Variants of a minibinder against a Pseudomonadota thioesterase

Target thioesterase: MLSPWPVPAPFVQRRVAAPADIDAFNHVNNARYIDWANEIAWAHSEMLGLSMEDYKRIGTGCVVWRHEFDYIAPVALGDEIDVATWIAENDKRVRLVRAYEMRKTGTGAVVFRGRTKFVSIDMATGKPARMPKEFIEAYRPQGGD

Starting minibinder: MEFLKKLTDKELNQFYRDVGDDFVKFFGDVQRKRGGYFNPKLRAKMDRFLKIFAAILKERARR

Predicted structure:
């Protein structure tokens, strides 16, 4: 099974650029790409069995310390976009990296790439904490080339 | 980090607490700085914290 994505099995959802997404330059607002990334990240985590309620029960959270986003091509009203995410890195201790890639559905043209870097944090103290086994088992890396 | 293996349990726990306190201060300070992790020196310091914490956790698990 061949994947057009950088990894074999990303989590993928489709979005359609709506009028509310369009800015004064007649293209999708850059903030909307970030919304799509956040939405797919939570959808992926929930599919893996890790909801916000699970994070609260476990007591450890993944806290963002850096986003690295590339806005590669504009998206026009009505464009269909395939939004993909996967875990790029997990050291099984304190560091997790999520990756994103977004492509126009029809052409496959890449419009956005991103990475989010997380630190595993004890939610009560704010200090780095050992990644719980639930996160290790759920957030399995793909790629690495 | 070879030196972690030479620490007693009490010394390792104290080191963990000290590095944790330093991290909280650093993490808060970076959030207040313009540009944040765009600054490569701050990025490198964050990476060093993450490496230190991973090493401490690995050593604790070994014992």
């Amino acid at each position: 099974m061949l994947s057009p994505w950088p990894v074999p099995a990303p989590f993928v959802q489709r979005r359609v650029a709506a009028p509310a997404d369009i800015d004064a330059f007649n293209h999708v607002n850059n903030a909307r790409y970030i919304d799509w990334a956040n939405e797919i990240a939570w959808a992926h985590s929930e599919m893996l069995g890790l909801s916000m309620e699970d994070y609260k029960r476990i007591g450890t959270g993944c806290v963002v310390w850096r986003h690295e986003f590339d806005y590669i091509a504009p998206v026009a009203l009505g464009d269909e976009i395939d939004v993909a995410t996967w875990i790029a890195e997990n050291d099984k201790r304190v560091r997790l990296v999520r990756a994103y890639e977004m492509r126009k559905t029809g052409t496959g043209a890449v419009v956005f790439r991103g990475r989010t870097k997380f630190v595993s944090i004890d939610m009560a103290t704010g200090k780095p904490a050992r990644m719980p086994k639930e996160f290790i088992e759920a957030y399995r890396p793909q790629g690495g080339d | 980090m070879e030196f972690l293996k030479k620490l007693t349990d009490k010394e390792l726990n104290q080191f963990y607490r000290d590095v944790g306190d330093d991290f909280v201060k650093f993490f808060g300070d970076v959030q207040r700085k313009r540009g944040g992790y765009f600054n490569p020196k701050l990025r490198a310091k964050m990476d060093r914290f993450l490496k230190i914490f991973a090493a401490i956790l690995k050593e604790r698990a070994r014992r």

Every structure and outcome here is computed, and none comes from a measurement.

Problem. The first mutant changes L to F at position 57, in the binder's third helix, where the leucine rests against target R93 and R130. How does it compare with the starting design?

Solution. The predicted effect is large and positive. F57 keeps those contacts and adds target V94, P128 and A129, so the ring probably fills this loop-lined site more fully. The mutant becomes the parent sequence, the best design so far and the basis for further replacements.

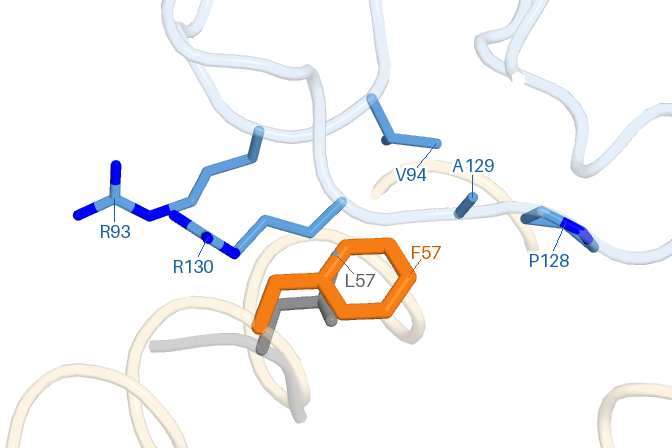
L to F at position 57, with the old side chain gray, the new one orange, and target R93, V94, P128, A129 and R130 blue. The close-ups each come from a single predicted structure, whose polar contacts are dashed; a bond that most other predictions lack is treated as absent in the text.

Problem. Next door, binder K58 lies against target R93. What follows from K to E at position 58?

Solution. The mutant scores about level with the parent sequence, which is retained. E58 touches R93 but forms no salt bridge, which may be why reversing the charge gains nothing.

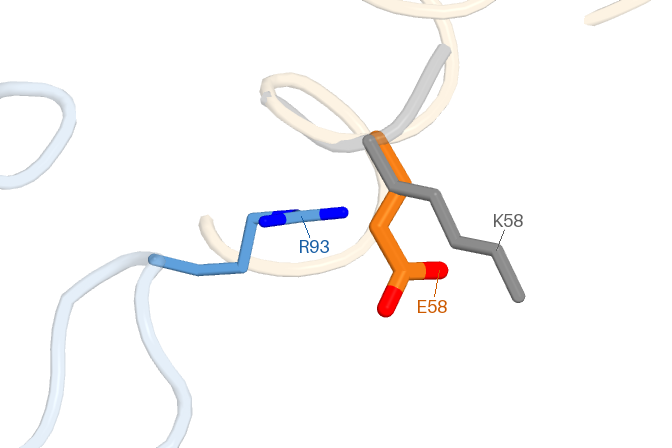
K to E at position 58, beside target R93.

Problem. Binder F53, also in the third helix, contacts target V94 and P128. What does F to Q at position 53 do?

Solution. The calculation strongly disfavors it, and F53 stays. Glutamine retains P128 but loses V94, and binder Y16 loses its hydrogen bond to the P128 backbone. In the binder's loop, Y37 leaves target W65 and R66 while F38 meets W65. A polar amide is probably a poor substitute for a ring against valine and proline.

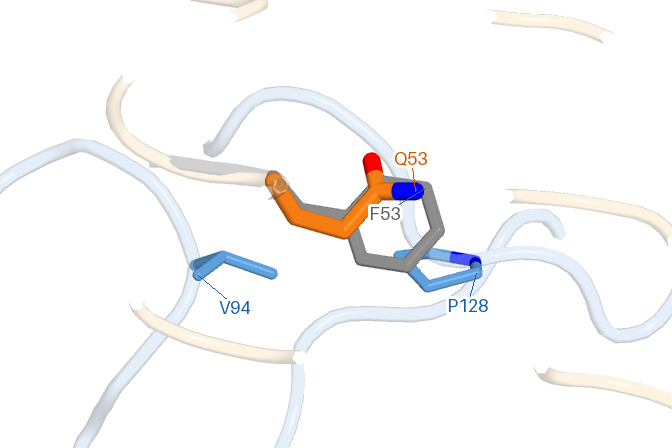
F to Q at position 53, with target V94 and P128.

Problem. Binder F57 sits among target R93, V94, P128, A129 and R130. How does F to W at position 57 fare?

Solution. It scores below the parent sequence and is dropped. W57 loses V94 and P128, suggesting that the larger ring cannot settle into the nonpolar part of the site.

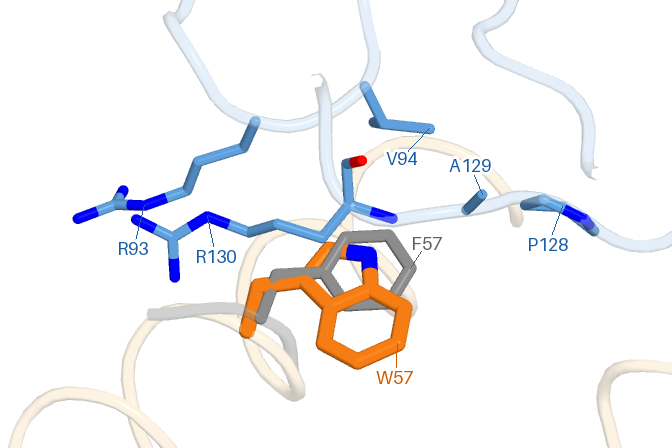
F to W at position 57, among target R93, V94, P128, A129 and R130.

Problem. The next replacement is F to W at position 53, where the binder meets target V94 and P128. What is the outcome?

Solution. This mutant is expected to be a much weaker binder and is set aside. W53 keeps the same partners, but binder F23 loses target V119, and binder F38 and R43 take over from Y37 at target W65. The extra bulk may disturb the surrounding fit, though the contacts do not clearly explain so large a drop.

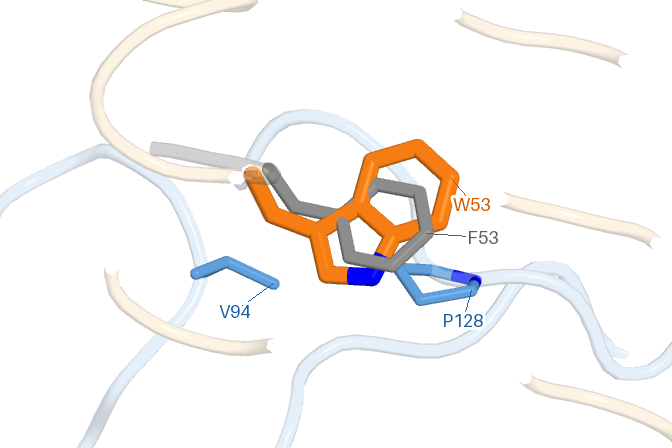
F to W at position 53, next to target V94 and P128.

Problem. Binder F27, in the second helix, touches target V63 and W65, while F57 occupies the site between target R93 and R130. What comes of combining F to Y at position 27 with F to L at position 57?

Solution. The pair is computed to be highly unfavorable, and neither replacement is kept. The binder cannot be placed reliably on the target. Returning to leucine probably costs packing, but the tyrosine's share is unknown.

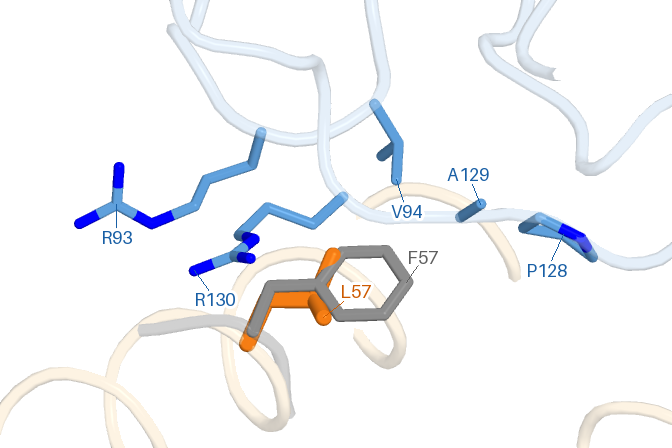
F to L at position 57, with target R93, V94, P128, A129 and R130.

Problem. Binder D21, in the second helix, forms a salt bridge with target K127, and F57 covers the neighboring P128, A129 and R130. What happens with D to P at position 21 plus F to Q at position 57?

Solution. The mutant scores far below the parent sequence and is discarded. Its modelled position is too uncertain to assign contacts. Proline removes the charge and may distort the helix, while glutamine removes the ring, so either could be responsible.

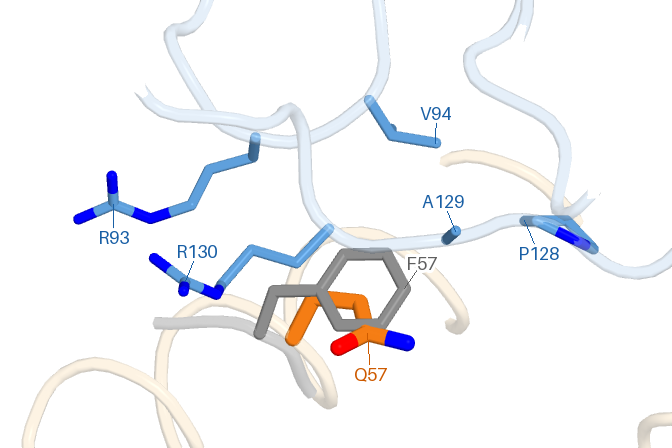
F to Q at position 57, with the mutant laid onto the earlier pose beside target R93, V94, P128, A129 and R130.

Problem. Binder G20, in the second helix, only grazes target K127, and F53 contacts target V94 and P128. How does G to W at position 20 together with F to L at position 53 compare?

Solution. The predicted effect is negative, so the parent sequence stands. W20 reaches target V94, P128 and A129, while L53 hardly meets V94. The binder shifts, gaining some packing through V24 and F27 but losing its Y16 hydrogen bond and D21 salt bridge. The new packing may not repay those losses, and neither replacement can be blamed alone.

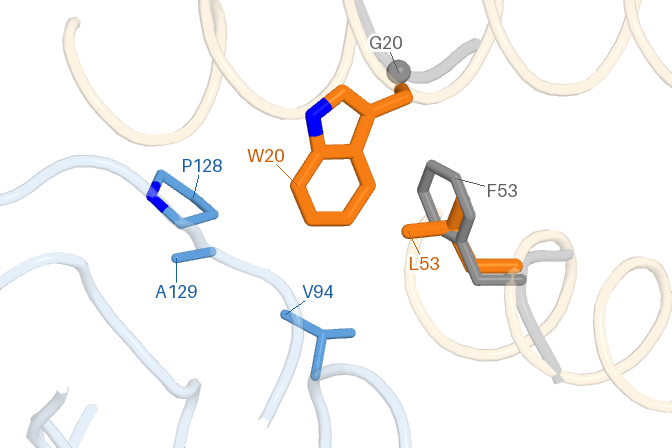
G to W at position 20 and F to L at position 53, with the old binder laid onto the new pose near target V94, P128 and A129.

Problem. Binder R17, in the second helix, makes marginal contact with target K127. What is the effect of R to H at position 17?

Solution. It is favored by the calculation, and H17 joins the parent sequence. Histidine hydrogen bonds to K127, and probably also helps by removing a positive charge near that lysine. Elsewhere, binder F38 and R43 replace Y37 against target W65, but that rearrangement also appears in disfavored mutants.

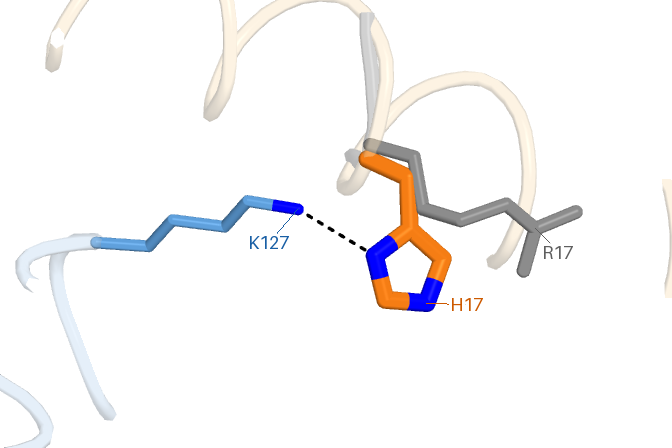
R to H at position 17, beside target K127.

Problem. Binder F23, in the second helix, now leans on target I121 and P128. How does F to W at position 23 turn out?

Solution. A much weaker binder is expected, and F23 remains. W23 trades I121 for target V119, which binder M46 loses, and the binder's loop returns to its Y37 contacts. The larger ring plausibly crowds its neighbors.

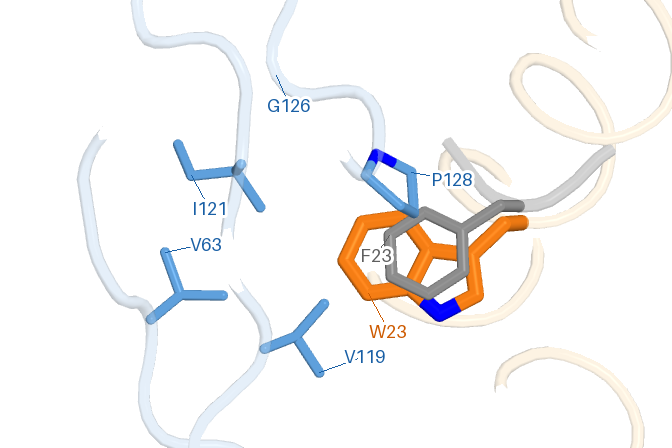
F to W at position 23, with target V63, V119, I121, G126 and P128.

Problem. With H17 in place, binder F57 still contacts target R93, V94, P128, A129 and R130. What does F to W at position 57 do in this background?

Solution. It scores far below the parent sequence, which keeps F57. Tryptophan again gives up V94 and P128, supporting the inference that ring shape matters more here than sheer size.

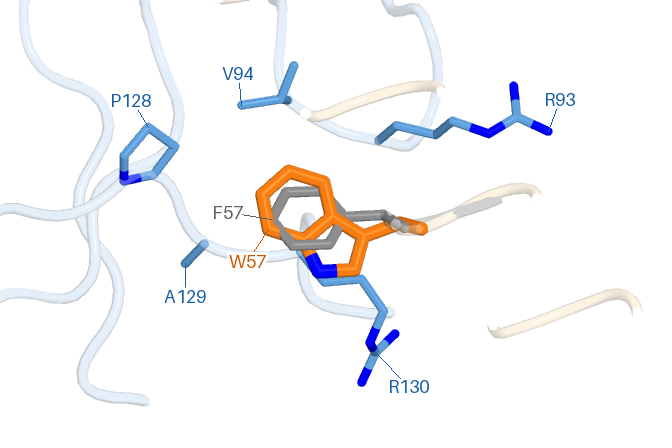
F to W at position 57, near target R93, V94, P128, A129 and R130.

Problem. Binder K58 still rests on target R93. What about K to Q at position 58?

Solution. The predicted effect is roughly neutral, and K58 stays. Q58 keeps the contact and adds a hydrogen bond to R93, which may be worth little more than the bonds to water it replaces.

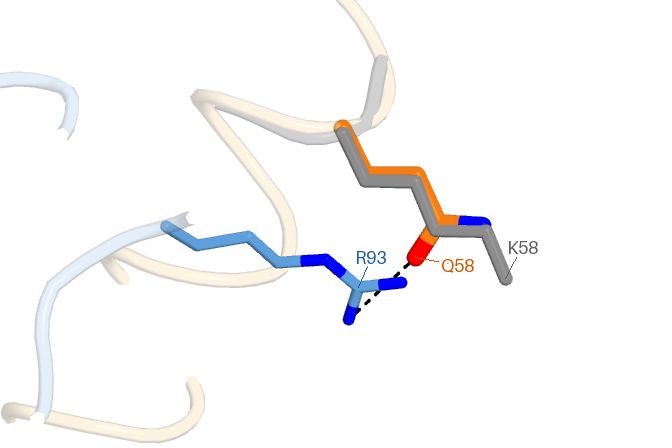
K to Q at position 58, beside target R93.

Problem. In the binder's loop, F38 lies against target W65. What results from F to T at position 38?

Solution. The replacement is computed to be unfavorable and is not carried forward. T38 merely brushes target R66, and binder R43 also leaves W65. Binder Y37 returns to W65 and R66, but apparently does not make up for the missing ring.

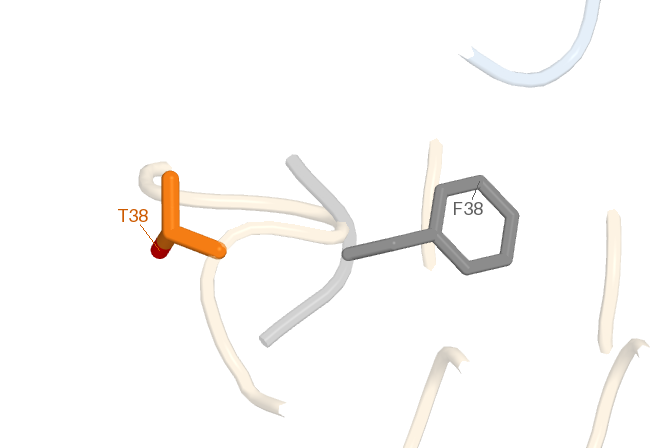
F to T at position 38, with the old binder laid onto the new pose and no target residue near enough to draw.

Problem. Binder F27 covers V63 and W65 on a target strand. How does F to M at position 27 compare?

Solution. It is heavily disfavored by the calculation, so F27 is retained. M27 finds no lasting contact with the target, and binder M46 loses target V119. This surface seems to need a broad, rigid ring, which a flexible nonpolar chain cannot mimic.

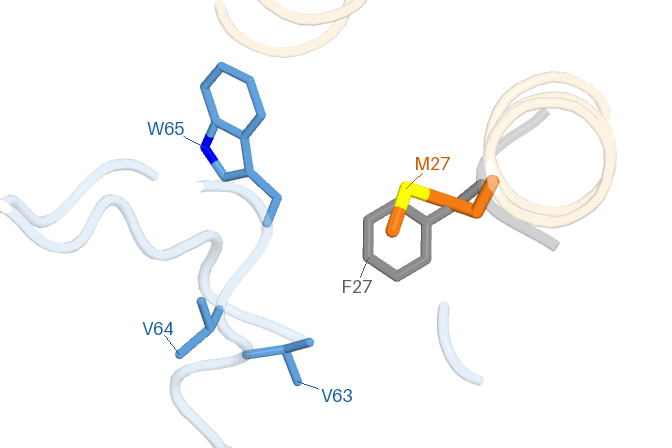
F to M at position 27, with target V63, V64 and W65.

Problem. In the binder's third helix, D47 scarcely reaches target W65, and K51 has no consistent target partner. What follows from D to E at position 47 with K to D at position 51?

Solution. The mutant scores above the parent sequence and takes its place. E47 lies against W65, forms salt bridges with target R95 and K117, and makes a backbone hydrogen bond to R95. D51 also pairs with R95. Longer reach and added negative charge probably suit this basic patch, though the credit cannot be divided between the replacements.

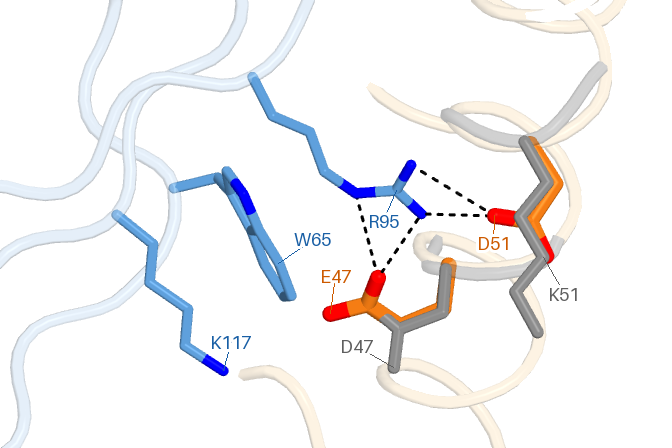
D to E at position 47 and K to D at position 51, with target W65, R95 and K117.

Problem. Binder H17 hydrogen bonds to target K127, and F57 touches target R93, V94, P128, A129 and R130. What is the result of H to W at position 17 alongside F to Y at position 57?

Solution. The predicted effect is strongly negative, and both are dropped. W17 touches K127 without the hydrogen bond. Y57 bonds to the backbone of P128 and R130 but no longer packs against R93 or P128. Either loss could matter, and the new bonds apparently do not compensate.

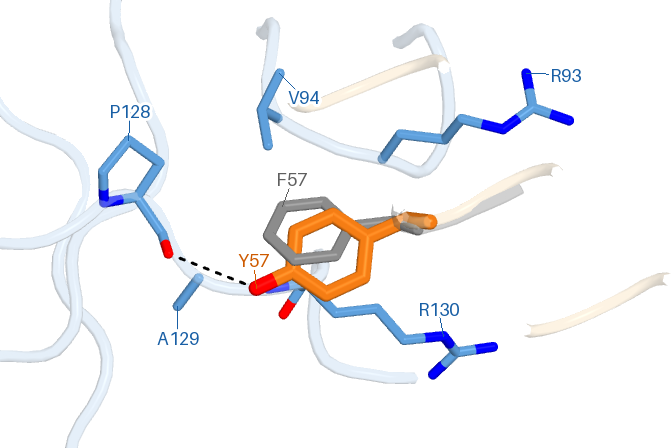
F to Y at position 57, among target R93, V94, P128, A129 and R130.

Problem. Binder M46, in the third helix, spans target W65 and V119. What does M to G at position 46 do?

Solution. The mutant is expected to bind much more weakly, and M46 stays. Glycine keeps only a trace of contact with W65, and binder F23, V24 and R43 lose target I121, G126 and W65, respectively. Removing the side chain probably leaves a gap and may loosen the helix.

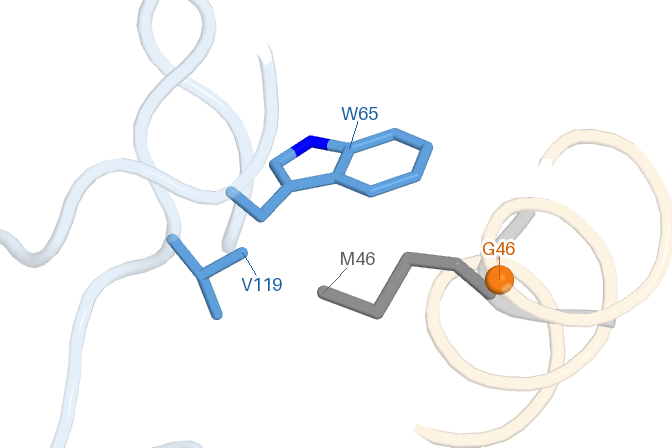
M to G at position 46, with target W65 and V119.

Problem. Binder F23 contacts target I121 and P128, while M46 contacts target W65 and V119. How does F to V at position 23 with M to Q at position 46 fare?

Solution. The combination is computed to be very unfavorable, leaving the parent sequence unchanged. No dependable arrangement of the complex emerges. A smaller residue at one position and a polar one at the other probably erode the nonpolar interface, but their effects are not separated.

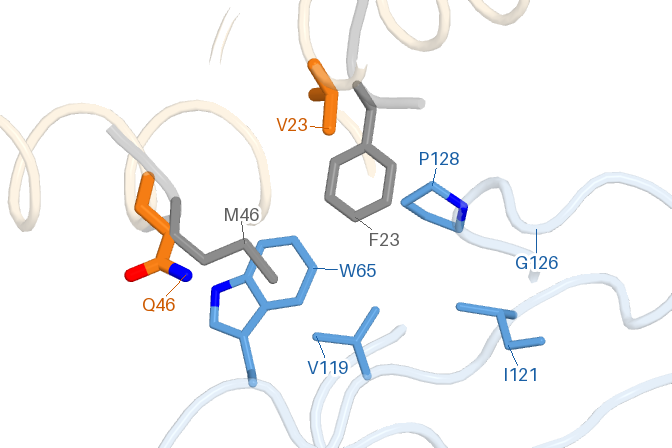
M to Q at position 46 and F to V at position 23, with target W65, V119, I121, G126 and P128.

The best design overall carries L to F at position 57, R to H at position 17, D to E at position 47 and K to D at position 51. It scores far above the start, and its interface is predicted with confidence.

Final minibinder: MEFLKKLTDKELNQFYHDVGDDFVKFFGDVQRKRGGYFNPKLRAKMERFLDIFAAIFKERARR

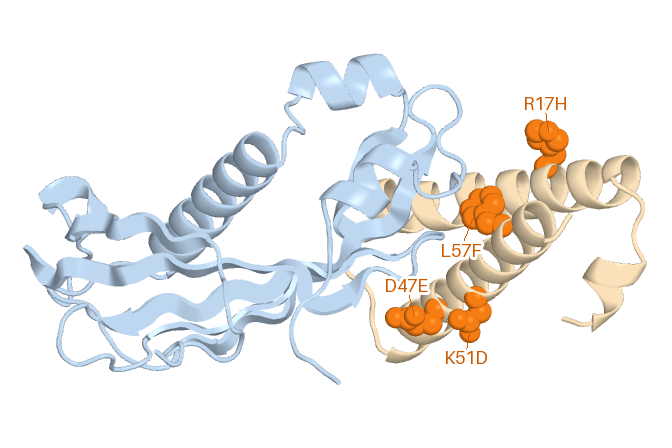
The final complex, with the target pale blue, the binder pale orange, and side chains that differ from the start as orange spheres.

Against this target, the predictions favor a closely fitted nonpolar core. Binder F57 fills the site formed by target R93, V94 and P128 to R130, F53 meets P128, and F23 covers I121 and P128. Binder F27, F38 and M46 gather around target W65, as does L50, which is untested. Around this core, they favor polar partners for the target's basic residues: histidine at binder position 17 for K127, and acids at positions 47 and 51, tested only together, for R95 and K117. The binder's Y16 hydrogen bond and D21 salt bridge persist, though no mutant isolates their value, and position 58 accepts lysine, glutamate or glutamine about equally.

The predictions disfavor tryptophan at binder positions 23, 53 and 57, as well as giving up the ring at 27, 38 or 53 or the side chain at 46. They favor matching each site's size and shape over adding bulk or extra hydrogen bonds for their own sake.